Student: The target is a NIPSNAP family containing protein, and the binder is a nanobody.

Target sequence: MRVFQLRTYTLKTPEAAAQYAEIWYAHITSLKAFHIQTHGVFQPLAHERQVIALVSYPENADVPALGAAYMSSDAFRADMAGFDIAMIEKVEETLLGALPASPLQ

Starting nanobody: QVQLVESGGGLVQAGGSLRLSCAASGSTSNIYLMGWYRQAPGKQRDFLAVITFVGSTNYADSVKGRFTISRDNAKNTAYLQMNSLKVEDTAVYYCAAKSLSPDRPDYWGQGTQVTVSS

Computed backbone of the complex, before any changes:
């Protein structure tokens, strides 16, 4: 069973959030090389400064280690090129197991 | 520009502990990774540990369970706690940082000697 994670990025401005949302076109592809699947990328309708991503990891993944390996990669750096990382105010992460009723498994 | 200064190296007996510090100064706002490497005489520089700007960590198998990387965002400082030290841990230890700044992506410290005696 894959392990899911809800990732909530809070950006300092709506413009930075829009810019970061565009980066996710590249992140979806670059994450695949690390066997991290993206199931959705969202903007909360009531919060213009946030980007939310739902991802999943292989069932045996050391999630912190795999995330650090991805962020250490040339692909991650290329995805983030030109983005001011200081505009990321907060990243919230919640690990999730799929319930039997879930369409995502 | 970013400057990295390591401290906390020295001589320690096998089985002992040592804590290394790496203080980053200068244009630090776009540093997204900090890590530790080591190089013994005549060997390649080996990866030890990395910590991301969100706090995720990864370790080399050779030090997992014995070494712990951490960071203090307010001080722009990364730490390497080294426990259960072995003679084979003797090396020069280097701090490294990666930045998203287009003019200088990688920074290295000058290194600090760690010597583990039997």
């Amino acid at each position: 069973m894959r392990v899911f994670q809800l990732r909530t990025y809070t950006l300092k401005t709506p413009e930075a959030a829009a810019q970061y949302a565009e980066i996710w076109y590249a992140h979806i592809t670059s994450l695949k090389a690390f066997h991290i699947q993206t199931h959705g990328v969202f903007q909360p309708l009531a919060h213009e400064r946030q980007v939310i991503a739902l991802v999943s990891y292989p069932e045996n993944a050391d999630v912190p280690a795999l995330g650090a390996a991805y962020m250490s990669s040339d692909a991650f750096r290329a995805d983030m090129a030109g983005f001011d990382i200081a505009m990321i105010e907060k990243v919230e992460e919640t690990l999730l197991g799929a319930l039997p009723a879930s369409p995502l498994q | 520009q970013v400057q990295l200064v390591e401290s906390g190296g020295g001589l320690v007996q096998a089985g002992g502990s040592l804590r290394l510090s790496c203080a980053a100064s200068g244009s630090t706002s776009n540093i997204y990774l900090m890590g530790w490497y080591r190089q013994a005489p005549g060997k390649q520089r080996d990866f030890l540990a990395v910590i991301t700007f969100v706090g995720s960590t990864n370790y080399a198998d050779s030090v997992k369970g014995r070494f712990t990387i951490s960071r203090d965002n307010a001080k722009n400082t990364a730490y390497l706690q080294m426990n259960s030290l072995k003679v084979e841990d003797t090396a020069v230890y280097y701090c490294a940082a990666k930045s998203l700044s287009p003019d200088r992506p990688d920074y290295w410290g000058q290194g600090t000697q760690v010597t583990v005696s039997s």

Tutor: Every structure and binding outcome here is a prediction from a modelled interface, not a measurement.

Student: Numbering each chain sequentially, does the first trial, the binder's Thr57→Tyr/Lys98→Gln, improve affinity?

Tutor: Yes, predicted affinity improves, making this the parent, the best design so far. In CDR2, Thr57 makes a backbone-to-backbone hydrogen bond with target Ala65. Tyr57 keeps it, adds another with target Pro64, and rests against that proline, a good partner for an aromatic ring. In CDR3, Lys98 grazes target Ser72, whereas Gln98 grazes target Arg77. Binder Val54 and Ser56 also gain packing on target Met71 and Gly67, respectively. The two edits' contributions can't be separated here.

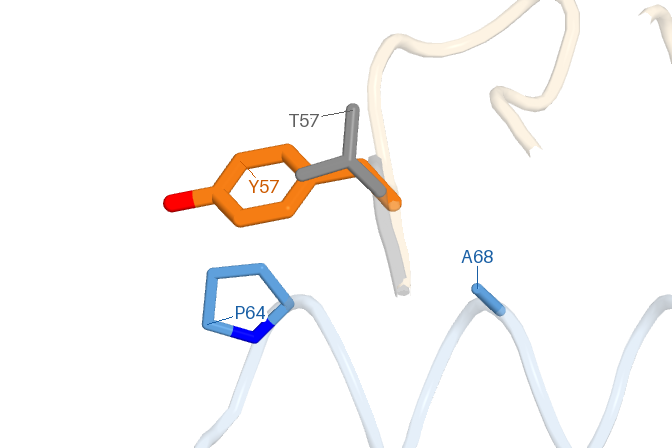
Thr57→Tyr near target Pro64 and Ala68, with the old side chain gray, the new one orange and target residues blue. The close-ups each come from a single predicted structure, whose polar contacts are dashed; the description keeps to bonds found in a majority of the models.

Student: Is Leu33→Phe/Ser99→Tyr a gain, a loss or neutral for binding?

Tutor: A large predicted loss, so the parent stays. Leu33 in CDR1 lies against target Ser72, and the backbone of Ser99 in CDR3 hydrogen-bonds to target Arg77. The variant has no reliable placement on the target. Either new ring might crowd the interface.

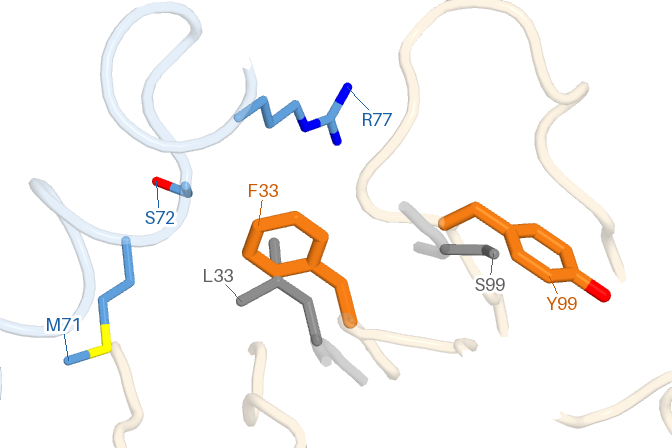
Leu33→Phe/Ser99→Tyr with target Met71, Ser72 and Arg77.

Student: Would Phe53→Trp/Ser99→Arg/Arg104→Lys strengthen the grip?

Tutor: No, the modelled grip is far weaker, and the edits are dropped. Phe53 in CDR2 sits among target Met71, Ile85 and Ile88, while Ser99 bonds to target Arg77 and Arg104 has no lasting contact. No convincing complex emerges afterward. Tryptophan may be too large for that hydrophobic patch, but three simultaneous edits leave the cause open.

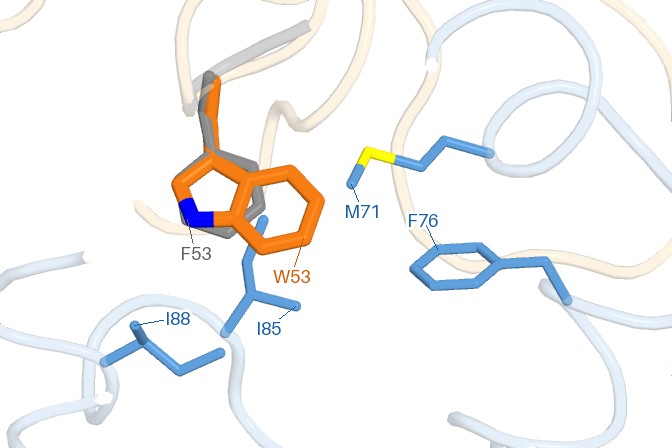
Phe53→Trp with target Met71, Phe76, Ile85 and Ile88.

Student: Does Ile31→Leu improve affinity?

Tutor: No, predicted affinity drops sharply, and Ile31 stays. This CDR1 residue only brushes target Ile85, yet with leucine the binding position becomes uncertain. So faint a contact doesn't explain that. Perhaps isoleucine's branch near the backbone helps shape the loop.

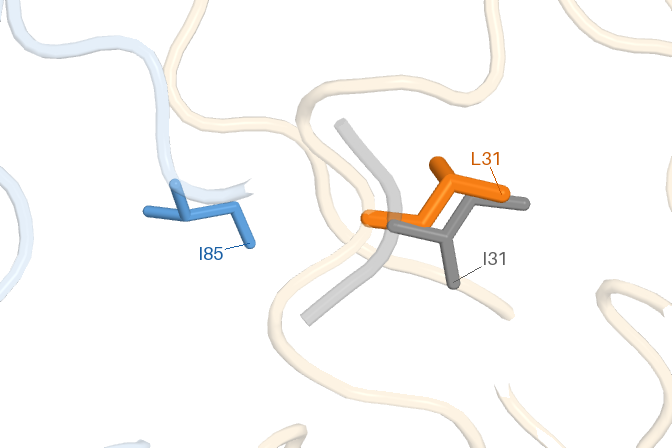
Ile31→Leu beside target Ile85.

Student: How would you label Tyr32→Met/Leu33→Phe/Ser56→Val?

Tutor: A large computed loss, leaving the parent unchanged. Tyr32 in CDR1 leans on target Phe76, Leu33 on target Ser72, and Ser56 in CDR2 on target Gly67 and Ala68. The variant finds no dependable fit. Phe33 has now appeared in two losses, though never alone, and branched valine could also be awkward so close to the target's helix.

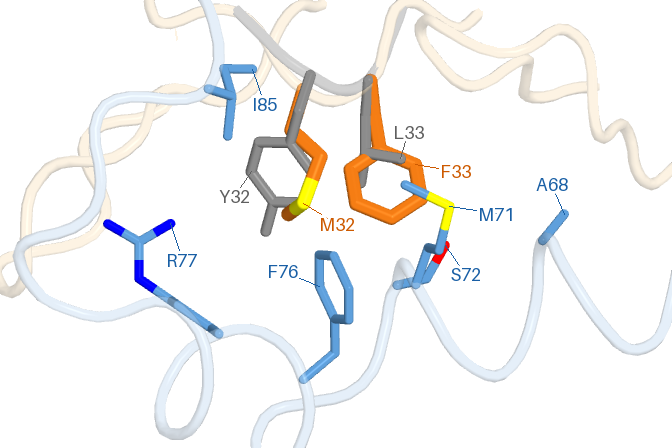
Tyr32→Met/Leu33→Phe laid onto the parent's pose, near target Ser72 and Phe76.

Student: Would Ile31→Phe/Ser56→Lys tighten the hold?

Tutor: No, the predicted hold is much weaker, and neither edit is kept. Ile31's light touch on target Ile85 and Ser56's packing on target Gly67 and Ala68 give way to an unresolved binding mode. A long, charged lysine seems ill suited to those small residues, but position 31 has already proved sensitive by itself.

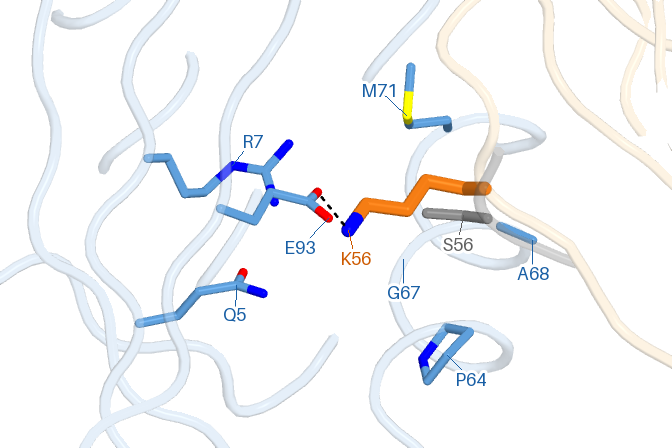
Ser56→Lys with target residues including Gly67, Ala68, Met71 and Glu93.

Student: Does Ser56→Thr alone raise affinity?

Tutor: No, computed affinity drops, so Ser56 remains. Where serine sits snugly on target Gly67 and Ala68, threonine only skims them, along with target Pro64, Met71 and Glu93. Binder Tyr57 also loses its backbone bond to Pro64. The extra methyl group probably nudges CDR2 away from the helix.

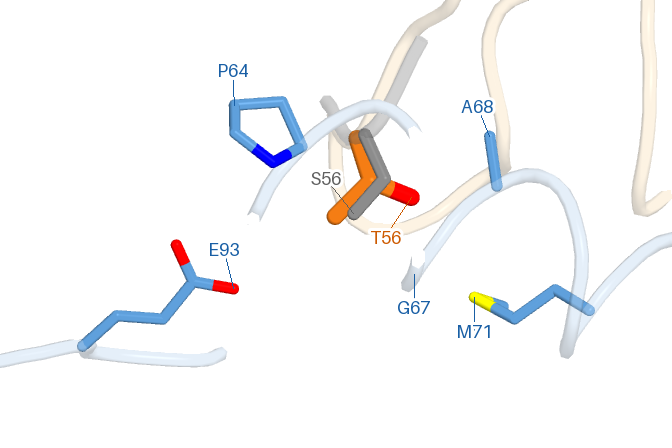
Ser56→Thr with target Pro64, Gly67, Ala68, Met71 and Glu93.

Student: Gain, loss or neutral for Thr52→Asn/Tyr57→Thr?

Tutor: A heavy predicted loss, and the parent stands. Thr52 in CDR2 nestles against target Ala68 and Met71, while Tyr57 holds target Pro64 and Ala65. The variant can't be placed with confidence. Asparagine offers a polar amide to a nonpolar surface, and Thr57 gives up the ring, so either could be responsible.

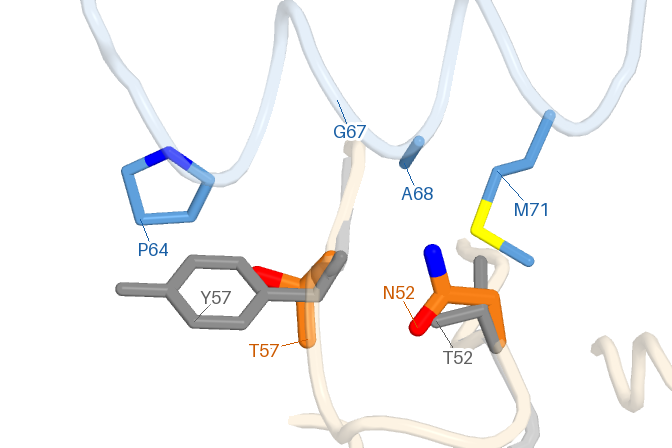
Thr52→Asn/Tyr57→Thr laid onto the parent's pose, with target Pro64, Gly67, Ala68 and Met71.

Student: Would Thr52→Asp/Ser101→Thr strengthen binding?

Tutor: No, modelled binding weakens greatly, and both edits are discarded. Thr52 starts on target Ala68 and Met71, and the backbone of Ser101 in CDR3 bonds to target Arg77. The new arrangement is uncertain. Burying aspartate's charge against nonpolar residues is likely to be costly, although Thr101 may contribute too.

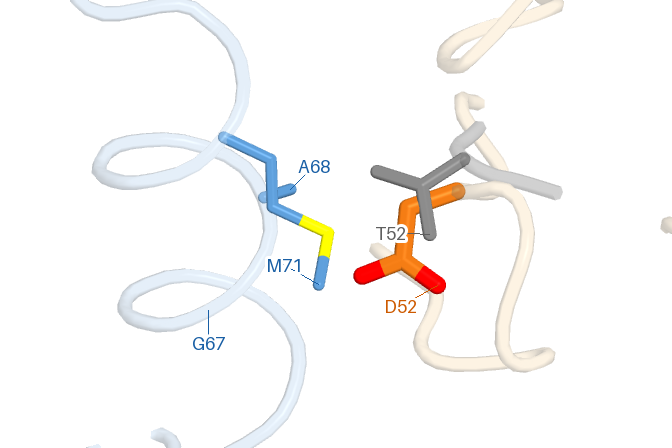
Thr52→Asp with target Gly67, Ala68 and Met71.

Student: Is affinity better with Tyr32→Phe/Thr52→Phe?

Tutor: No, predicted affinity falls steeply, so the parent holds. Tyr32 meets target Phe76 and Thr52 meets target Ala68 and Met71, but the variant has no trustworthy docking position. Position 32 loses only a hydroxyl, whereas 52 gains a whole ring, making crowding there the likelier cause. All three replacements for Thr52 have fared badly, each alongside another edit.

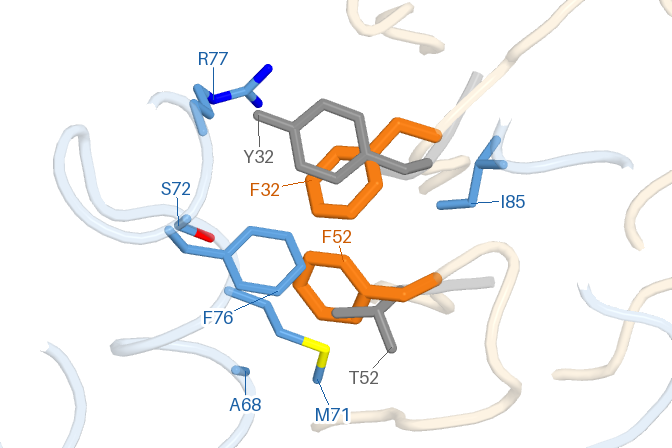
Tyr32→Phe/Thr52→Phe with target residues including Ala68, Met71 and Phe76.

Student: What label fits Ser101→Asp/Arg104→Lys/Pro105→Tyr?

Tutor: A predicted gain, and all three CDR3 edits enter the parent. Tyr105 lies against target Arg77, which Pro105 scarcely reaches. Asp101 loses serine's backbone bond to that arginine, and position 104 makes no stable contact before or after. Aromatic rings pair well with arginine, so tyrosine is a plausible contributor, but no edit is isolated.

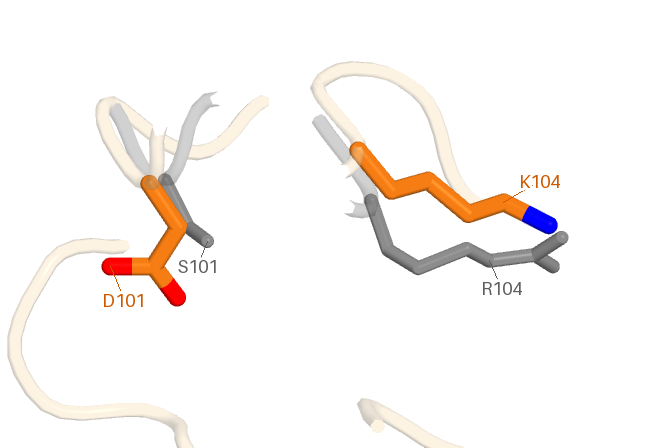
Ser101→Asp/Arg104→Lys, with no target residue close enough to be drawn.

Student: Would Tyr32→Leu strengthen the grip?

Tutor: No, predicted binding stays roughly where it is, and the parent keeps tyrosine. Leucine touches target Phe76 just as tyrosine does, suggesting that this contact needs no aromatic ring. Elsewhere, binder Asn30 gains a hydrogen bond to target Asp84, while binder Phe53 loses contact with target Met71. Those changes may offset each other.

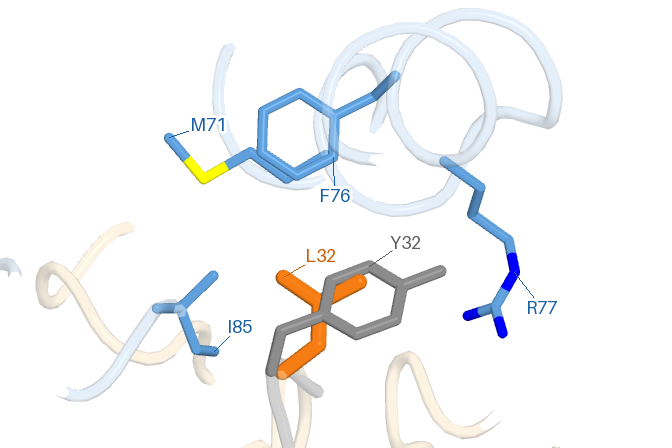
Tyr32→Leu with target Met71, Phe76, Arg77 and Ile85.

Student: Does Tyr32→Leu/Ser99→Arg improve affinity?

Tutor: Yes, computed affinity improves, giving a new parent. Leu32 still meets target Phe76, and Arg99 keeps serine's backbone bond to target Arg77. Binder Lys104 now forms a salt bridge with target Asp74 and lies along Arg77, while binder Tyr105 leaves that arginine. Since Leu32 alone is neutral, Arg99 makes the difference in this setting, perhaps by repositioning CDR3. Arg99 and Lys104 both appear in the earlier loss with Trp53, which adds to the suspicion of that tryptophan, though the parent differs.

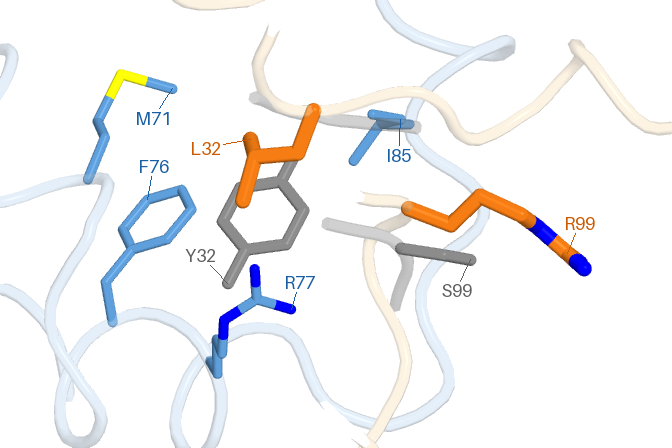
Tyr32→Leu/Ser99→Arg with target Met71, Phe76, Arg77 and Ile85.

Student: Is Leu32→Tyr/Tyr105→Pro a gain, a loss or neutral?

Tutor: A large modelled loss, so Leu32 and Tyr105 stay. Position 32 touches target Phe76 either way, and neither residue at 105 has a steady target contact. Binder Lys104, however, loses both its salt bridge to target Asp74 and its packing on target Arg77. Proline's constrained backbone may pull its neighbor out of place, or Tyr32 may suit the loop poorly now that Arg99 is present.

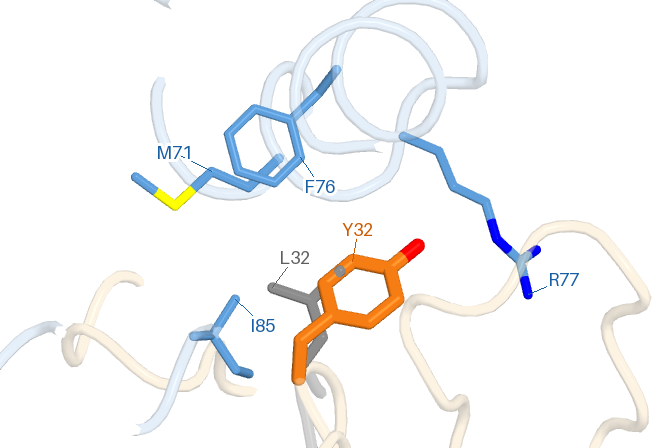
Leu32→Tyr with target Met71, Phe76, Arg77 and Ile85.

Student: Would Ser56→Ala firm up the hold?

Tutor: Yes, it strengthens predicted binding and joins the parent. Alanine keeps serine's contacts with target Gly67 and Ala68 and adds target Met71, while binder Leu32 gains contact with target Arg77. Removing the hydroxyl probably lets a small nonpolar side chain settle against a nonpolar surface. That fits the loss with bulkier threonine, and the losses that include valine or lysine here.

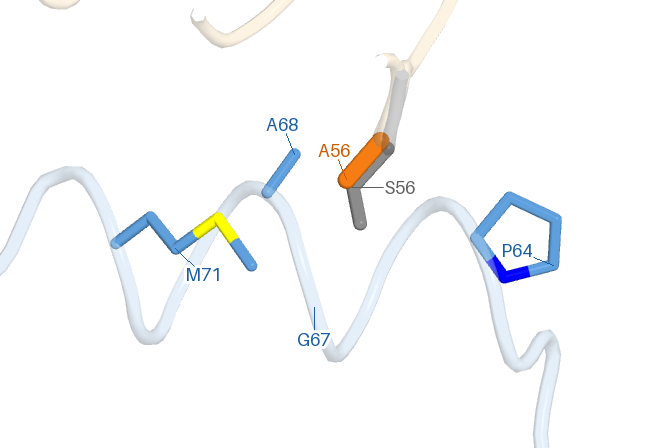
Ser56→Ala with target Pro64, Gly67, Ala68 and Met71.

Student: Does Tyr57→Thr improve affinity?

Tutor: No, predicted affinity drops sharply, and Tyr57 is retained. Threonine keeps the backbone bond to target Ala65 but loses both the bond to target Pro64 and the packing against it. This single edit shows that tyrosine matters in this parent, probably because its ring on the proline also helps align the two backbones.

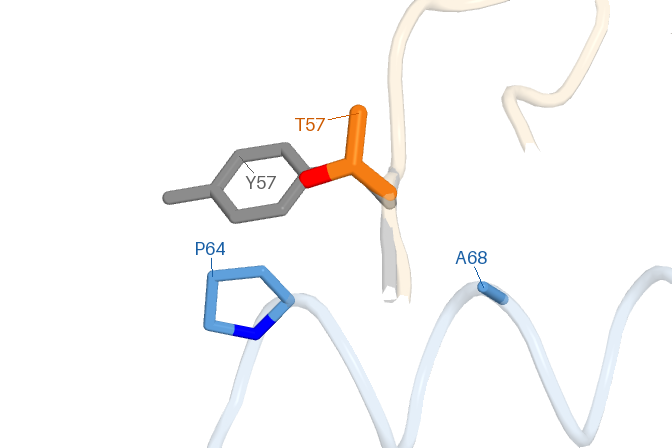
Tyr57→Thr with target Pro64 and Ala68.

Student: Which design is best overall?

Tutor: The parent that gains Ala56, which is predicted to bind far better than the start and has a confidently modelled interface. It carries Tyr32→Leu/Ser56→Ala/Thr57→Tyr/Lys98→Gln/Ser99→Arg/Ser101→Asp/Arg104→Lys/Pro105→Tyr.

Final sequence: QVQLVESGGGLVQAGGSLRLSCAASGSTSNILLMGWYRQAPGKQRDFLAVITFVGAYNYADSVKGRFTISRDNAKNTAYLQMNSLKVEDTAVYYCAAQRLDPDKYDYWGQGTQVTVSS

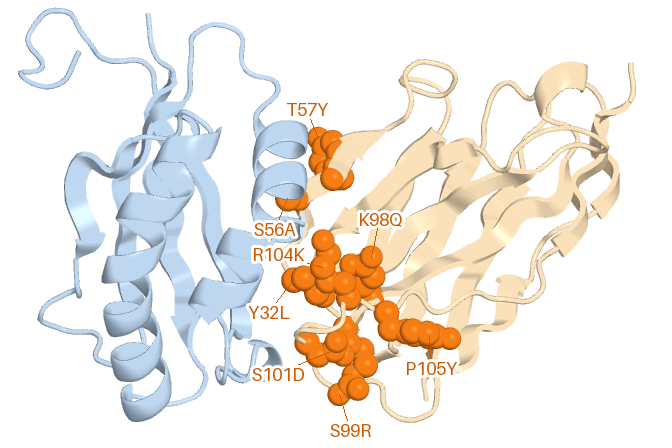
The whole final complex, with the target pale blue, the binder pale orange and side chains that differ from the start as orange spheres.

Student: What does this target want from a binder?

Tutor: The predictions favor a close CDR2 fit along the target's helix from Pro64 to Met71. That means tyrosine at binder position 57, with backbone bonds to Pro64 and Ala65, tiny nonpolar alanine at 56, and compact threonine at 52. Hydrophobic binder residues cover the adjoining surface: Phe53 on target Phe76, Ile85 and Ile88, Val54 on target Met71 and Val91, Leu32 on target Phe76, and Leu100 on target Met80.

CDR3 gathers around target Arg77, which takes hydrogen bonds from binder Gln98 and the backbones of Arg99 and Asp101. Binder Lys104 pairs with target Asp74 despite the like charge of Arg77 nearby, and framework Lys64 pairs with target Asp62. The predictions also favor arginine at 99 and, less certainly, tyrosine at 105, both perhaps supporting the loop.

The clearest edits to avoid are Ile31→Leu, Ser56→Thr and Tyr57→Thr, each of which lowers predicted binding alone. Larger rings at binder positions 33 and 53, and amide, charged or bulky replacements at 52, also look unfavorable, though that evidence comes only from combined edits.